A glycine, the one amino acid without a side chain, left an open spot on a helix of the target, two places ahead of a negatively charged glutamate. That target was an HMA domain-containing protein from Ricinus communis, possibly just one domain of it, and the binder was a 118-residue nanobody. Every structure and outcome here is a computational prediction, and none came from an assay.

Target sequence: MDKVTLHIDGMACGGCAATVQKVLSGIEGVADAQVSHQTASAEITYDASKVQPATLASAVTQAGYPAK

Starting nanobody: EVQLVESGGGLVQPGGSLRLSCAASDYSFDDYAYGWYRQAPGKGREFVAAIISGDFTFYADSVKGRFTISRDNSKNTVYLQMNSLRAEDTAVYYCAAKSLLNPSLRYWGQGTQVTVSS

Structure prediction before any mutation:
């Protein structure tokens, strides 16, 4: 399992972080996602053969939270 | 246990359309994230689109604007409407479900072939 940290803009509160966590956790290949609005980041544990970090960042961005 | 049954694949000309269906057997439909993934010959499995609880949808950049994921909770079915199909969309398309309550619970369909060729 690989790890990646995404920087995520626009998370104003814990509710926004919970939404981002649901988005990331719903993607196949993601084993764990720990999202913090306080650090504006998510630490994601994933299977690189199933999903790539660019897909994870795109998903969060499409949910309304620009990510890179 | 969730069973996923895909249908709607086939042969289509470039520029054509197909609608894939994924029927789910579980009555707890809203507790899952559903997605479509595809695998072309000799390539790895690629994310296509997902729909998450609360009707959040997102798409791979390569299909955005051409594909639409949706669901009908009364039929426990997820759809992928594929428009403006291109040769590079040729792949086996898989429906997947992942529990939002227990992310280790995940299920795959057997896949449906989509071929875009003149």
């Amino acid at each position: 399992m690989d790890k990646v940290t995404l920087h995520i803009d626009g998370m104003a509160c814990g509710g926004c972080a919970a939404t981002v966590q649901k988005v990331l956790s719903g993607i196949e290949g993601v084993a764990d996602a720990q999202v913090s609005h306080q650090t504006a980041s998510a630490e994601i544990t994933y299977d690189a053969s199933k999903v790539q970090p660019a897909t994870l960042a795109s998903a969060v961005t499409q949910a309304g939270y620009p990510a890179k | 246990e969730v069973q996923l049954v895909e249908s709607g694949g086939g042969l289509v000309q470039p520029g054509g359309s197909l609608r894939l269906s994924c029927a789910a057997s579980d009555y707890s439909f809203d507790d899952y994230a559903y997605g479509w993934y595809r695998q072309a010959p000799g390539k790895g499995r690629e994310f296509v689109a997902a729909i998450i609880s609360g009707d959040f949808t997102f798409y791979a950049d390569s299909v955005k604007g051409r594909f639409t994921i949706s669901r009908d909770n009364s039929k426990n079915t997820v759809y992928l409407q594929m428009n403006s199909l291109r040769a590079e969309d040729t792949a086996v398309y898989y429906c997947a479900a992942k529990s939002l309550l227990n992310p280790s619970l995940r299920y795959w369909g057997q896949g449906t072939q989509v071929t875009v060729s003149s």

Numbering runs sequentially along each chain and follows no antibody scheme. A script made each candidate by mutating the working design, meaning the best one so far. The starting nanobody could not be placed on the target with confidence.

The first candidate combined A33W in CDR1, the first of the nanobody's binding loops, with Y59R in CDR2. Predicted affinity diminished versus the starting design. A methyl group had become a bulky double ring and a tyrosine had given way to a positive charge, but with no reliable pose, neither change could be tied to a contact.

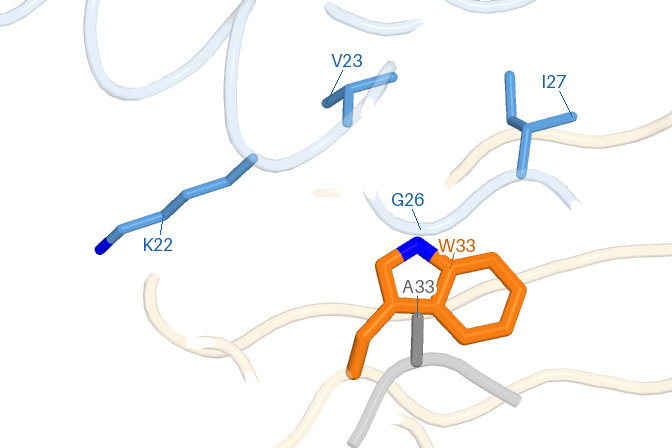
A33W is shown near target residues K22, V23, G26 and I27, with the old side chain gray, the new one orange and the target's residues blue. Each close-up shows one of several predicted models, with close polar atoms joined by dashes; the text counts only contacts that most of the models share.

Next came K98N in CDR3, and its modelled interface was likely worse than the working design's. Asparagine is shorter than lysine and uncharged, so the loss of reach or charge may have mattered, though the pose remained uncertain.

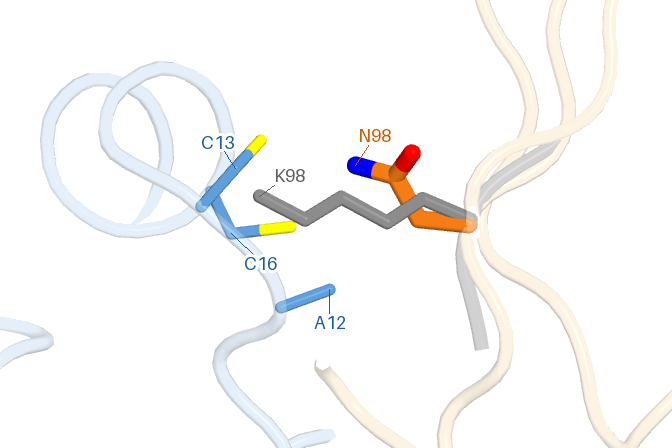
K98N appears with target residues A12, C13 and C16, the old binder laid onto the new pose.

For K98G, the predicted binding call was a loss. Glycine removed the side chain altogether, and again no dependable pose emerged. Both replacements at this position suggested that lysine supplied something smaller, neutral residues could not.

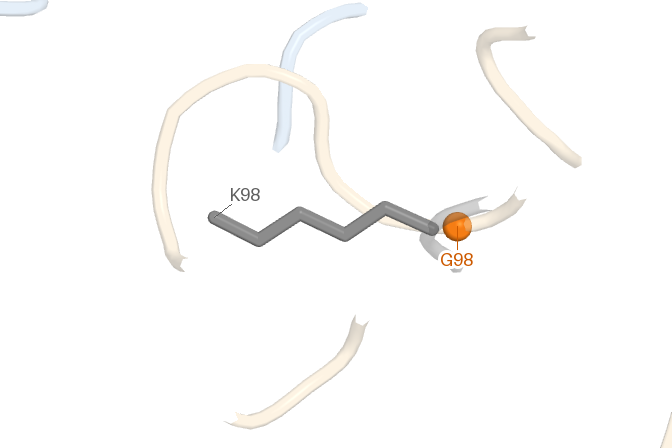
K98G is shown with the old binder laid onto the new pose and no target residue near enough to draw.

With L100R, also in CDR3, predicted affinity fell below the working design's. The position may have been poorly suited to a long, charged side chain, but there were no trustworthy contacts to check that against.

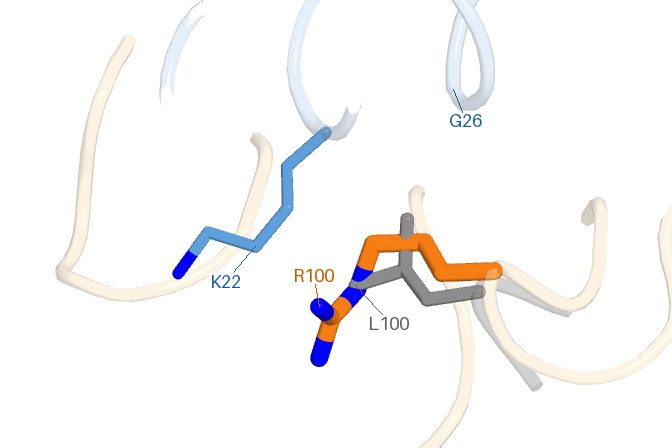
L100R is shown beside the target's K22 and G26.

Back in CDR2, Y59T gave a computed interface likely equal to the working design's. Trading an aromatic ring for a small polar side chain left the pose unresolved, and the tyrosine stayed.

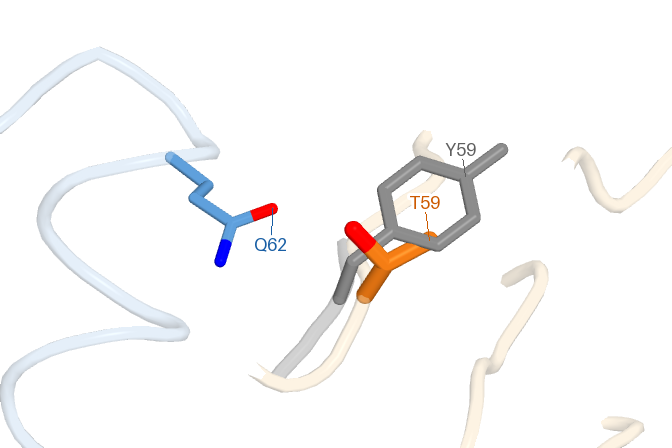
Y59T is shown with the target's Q62.

The predicted call for Y59R alone was essentially no change, so it was not adopted. Although the pose was still unclear, position 59 appeared tolerant of quite different side chains. That pointed to A33W as the likelier cause of the first candidate's decline.

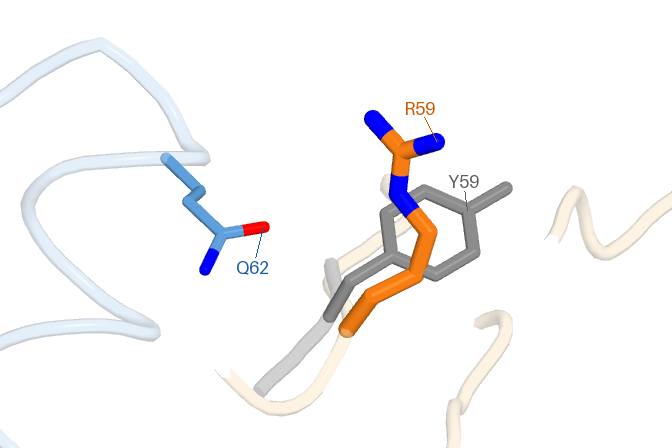
Y59R is shown with the target's Q62.

The CDR2 mutation I52S diminished predicted affinity. Serine offers much less nonpolar surface than isoleucine, a plausible cost, although neither version settled into a convincing position on the target.

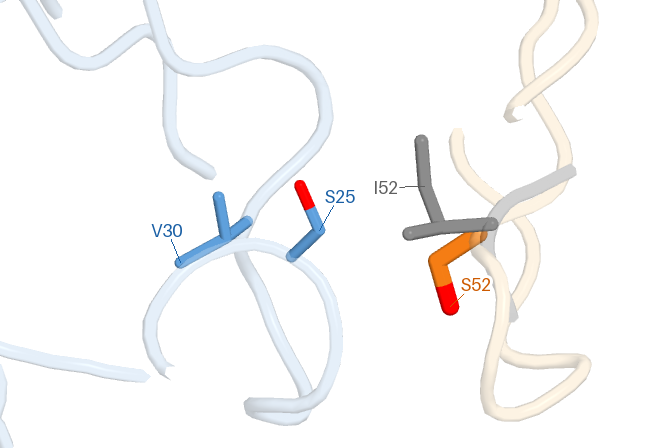
I52S appears with target residues S25 and V30, the old binder laid onto the new pose.

Pairing F58S in CDR2 with L100I in CDR3 produced a modelled interface likely worse than the working design's. One mutation removed an aromatic ring, and the other moved a side-chain branch closer to the backbone. Their effects could not be separated, and no reliable contacts explained the result.

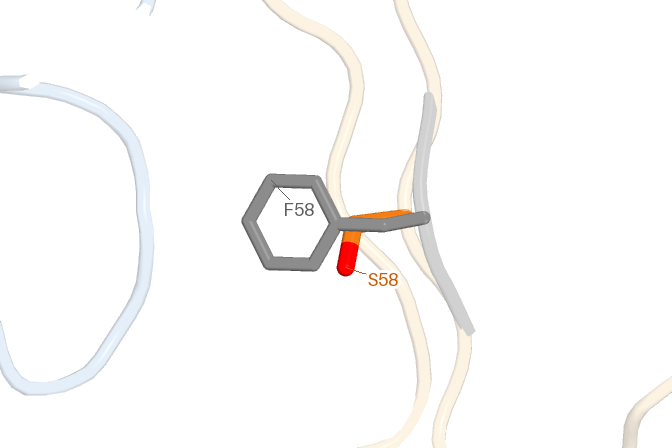
F58S is shown with the old binder laid onto the new pose and no target residue within drawing range.

For D31N in CDR1 together with R106D in CDR3, the predicted binding call was about even. The first erased a negative charge and the second turned a positive charge negative. The binding geometry stayed uncertain, and the starting sequence remained the working design.

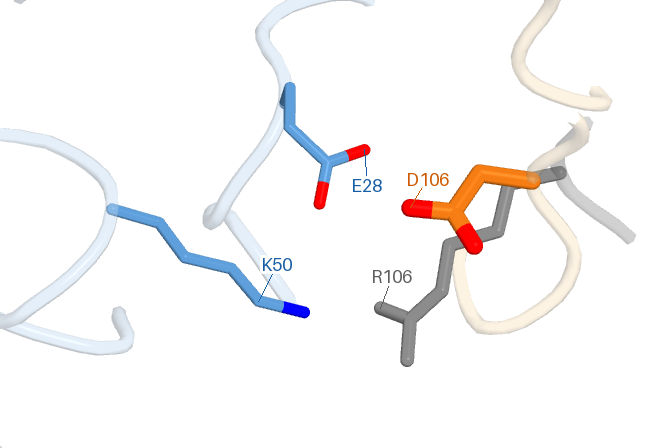
R106D is shown with target residues E28 and K50.

With A33I in CDR1, expected affinity dropped. There was no firm pose to inspect, but isoleucine, like the earlier tryptophan, is larger than alanine, which hinted that this position had little room.

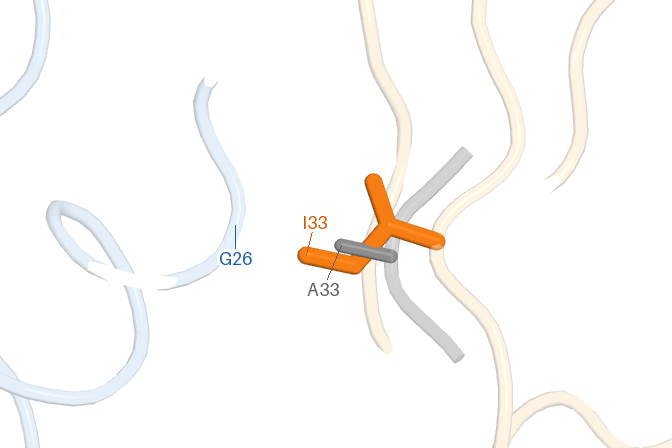
A33I is shown next to the target's G26.

F56I in CDR2 gave a predicted interface likely better than the working design's, and it was carried forward. The nanobody now had a credible pose, with I56 just grazing the target's T19, V23 and A63. Nearby, the binder's I52 rested against target K22 and V23, and its F58 against target V23 and Q62. Since I56 made such light contact, its advantage may have been a compact shape that let the loop settle against the helices.

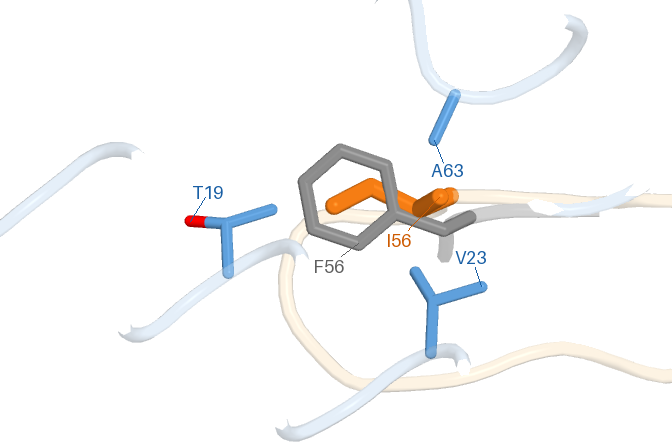
F56I is shown among target residues T19, V23 and A63.

On that new background, the predicted call for I52V with S53L, neighbours in CDR2, was a loss. The shorter V52 lay against the target's G26 instead of K22 and V23, while L53 pressed on target K22, which serine had only brushed.

Elsewhere, the binder's F47 gained contact with target E28 and its L100 with target S25, and its Y37 hydrogen bond moved from the backbone of E28 to the side chain. However, the binder's F58 lost target V23 and Q62. Reduced cover of the hydrophobic V23 may have outweighed the gains, though neither mutation could be blamed alone.

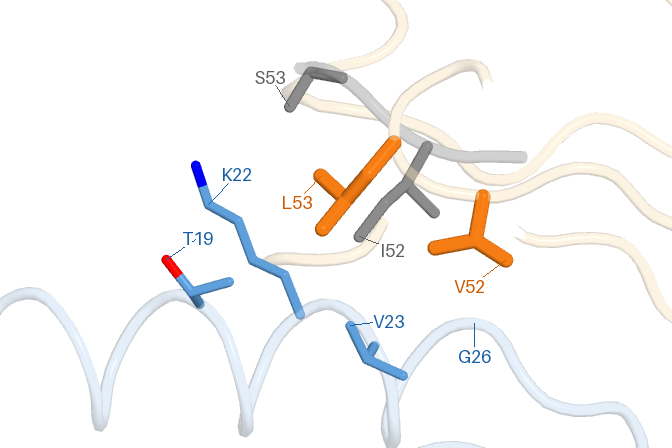
I52V and S53L are shown with target residues T19, K22, V23 and G26.

S104R in CDR3 lowered predicted affinity relative to the working design. Neither serine nor arginine held a consistent contact with the target, so the contacts did not explain the decline.

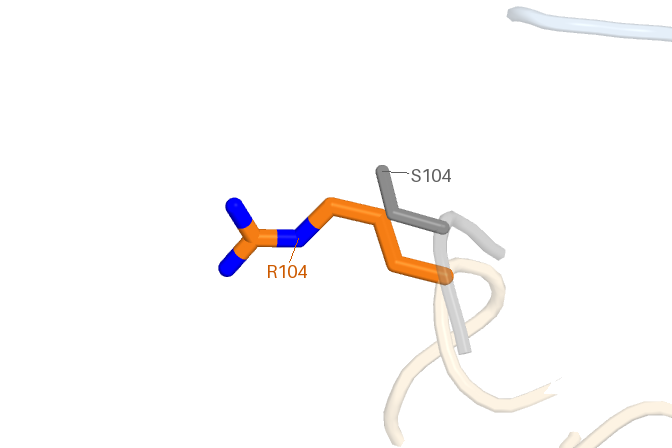
S104R is shown with no target residue close enough to draw.

With S53W in CDR2, the computed interface was likely better, and this candidate became the working design. Where serine had skimmed the target's K22, tryptophan lay against both K22 and V23. Its broad ring probably suited that patch because it could cover a valine and the hydrocarbon stem of a lysine together.

The pose shifted as well. The binder's I52 left target K22 and picked up G26 and I27, while its F58 lost target V23. Framework residue Y37 switched its hydrogen bond from the backbone of target E28 to the side chain. Some of the benefit may have come from this reseating.

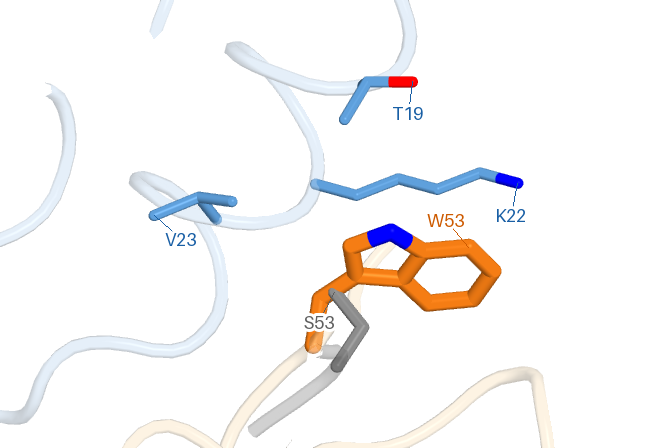
S53W appears with target residues T19, K22 and V23, the old binder laid onto the new pose.

The next candidate joined I52M in CDR2 to P103I in CDR3, and the predicted binding call was a large loss. I52 had nestled against the target's V23, G26 and I27, and P103 against its S25 and A31. After the swap, the nanobody could no longer be placed reliably. Methionine is more flexible than isoleucine, and removing proline frees the backbone, so either mutation could have loosened the fit.

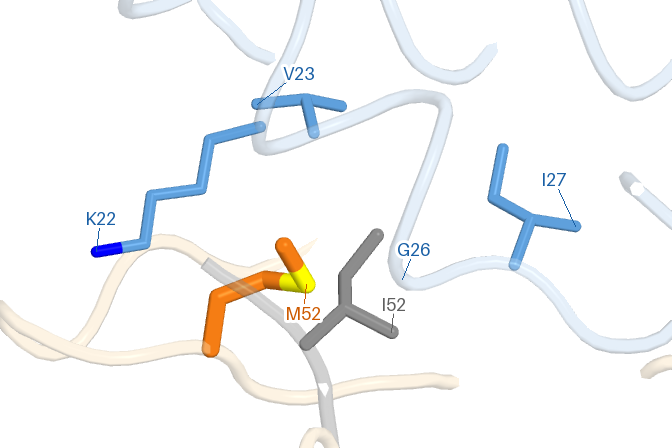
I52M is shown with target residues K22, V23, G26 and I27.

N102R and S104R, made together in CDR3, improved predicted affinity, and both entered the working design. Position 102 had no persistent target contact before or after. At 104, serine's faint touch on the target's A31 became firmer packing with arginine, whose long side chain has more reach.

Extra positive charge might also have suited a surface carrying the target's E28 and D32. Yet S104R alone had been unfavorable before S53W shifted the pose. The gain could therefore have depended on that shift, on N102R, or on the two arginines together.

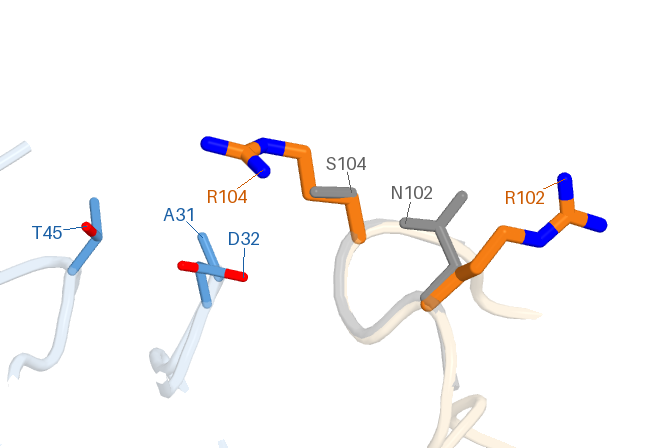
S104R and N102R are shown with target residues A31, D32 and T45.

For L100Q in CDR3, the modelled interface was likely far worse than the working design's. Glutamine kept the backbone hydrogen bond that leucine had made to the target's S25 and added contact with its K22, while the binder's W53 gained target T19. These contacts did not account for so large a drop. Given the earlier L100R result, leucine's nonpolar side chain may have helped shape the loop in a way polar ones could not.

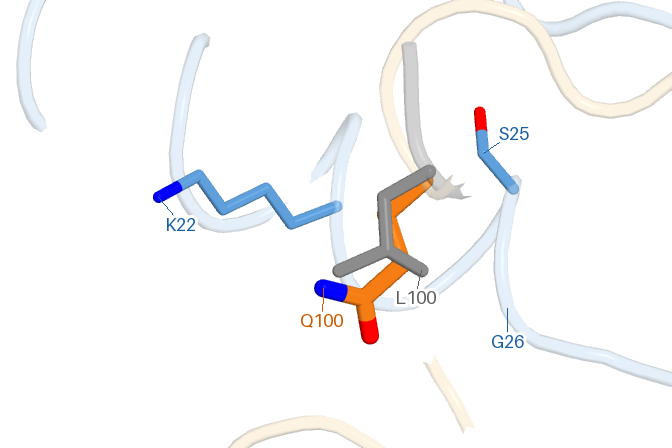
L100Q is shown with target residues K22, S25 and G26.

I56F restored the original phenylalanine in CDR2, and the predicted call was a large loss. Isoleucine had been sitting against the target's Q62 and A63, whereas the ring met V23 and A63. The binder's W53 lost target V23 and touched T19 instead. Its K98 lost contact with target G26 but gained a hydrogen bond to the backbone of I27, and its F47 met target E28.

One reading is that phenylalanine crowded W53 away from the valine. That could be only part of the explanation, since isoleucine had also been preferred before the tryptophan arrived.

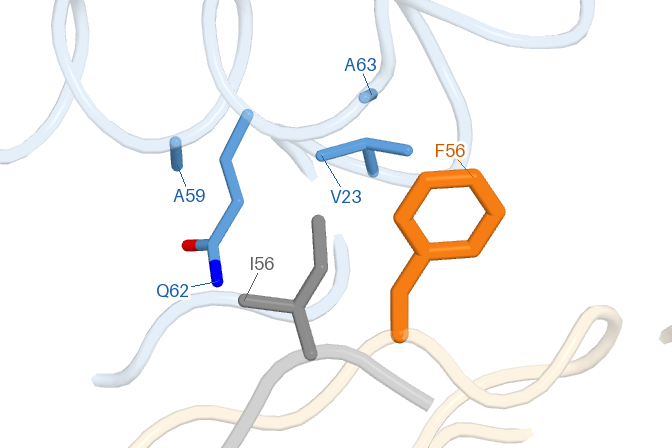
I56F is shown with target residues V23, A59, Q62 and A63.

The best design overall carried S53W, F56I, N102R and S104R. It was predicted to bind far better than the starting nanobody, and its interface was modelled with confidence.

Final nanobody: EVQLVESGGGLVQPGGSLRLSCAASDYSFDDYAYGWYRQAPGKGREFVAAIIWGDITFYADSVKGRFTISRDNSKNTVYLQMNSLRAEDTAVYYCAAKSLLRPRLRYWGQGTQVTVSS

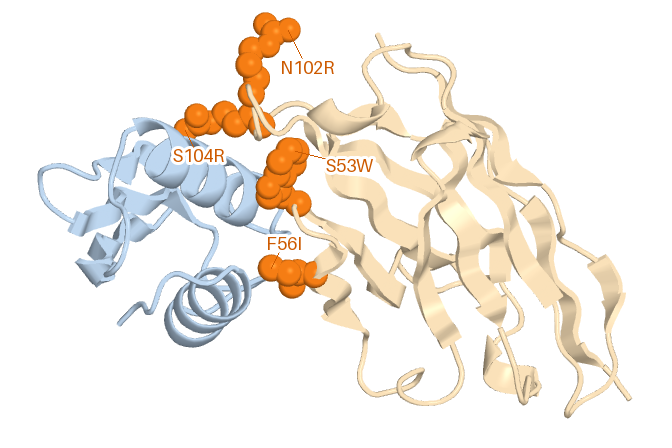
The whole final complex is shown with the target pale blue, the binder pale orange and the side chains that differ from the start as orange spheres.

Against this target, the predictions favored a hydrophobic CDR2 fitted to the helices. That meant a broad aromatic at 53 over the target's K22 and V23, isoleucine at 52 against its V23 and G26, and a compact branched residue at 56 beside its Q62 and A63. The binder's F58 extended the patch to target I27 and T55, while the small A33 of CDR1 lay against target G26, where the missing side chain allowed a close approach.

Polar contacts bordered that patch. The binder's K98 lay over target G26 and hydrogen-bonded to the backbone of S25 and V30, and the backbone of its L100 also bonded to target S25. The target's E28 took a hydrogen bond from Y37 and a salt bridge from R106, although the value of that bridge was never isolated. In CDR3, P103 covered target S25 and A31, with R104 joining it on A31.

The predictions argued against bulk at binder position 33, serine at 52, phenylalanine at 56, short neutral residues at 98 and polar side chains at 100. They also favored keeping F58 and P103, though each was replaced only alongside another mutation.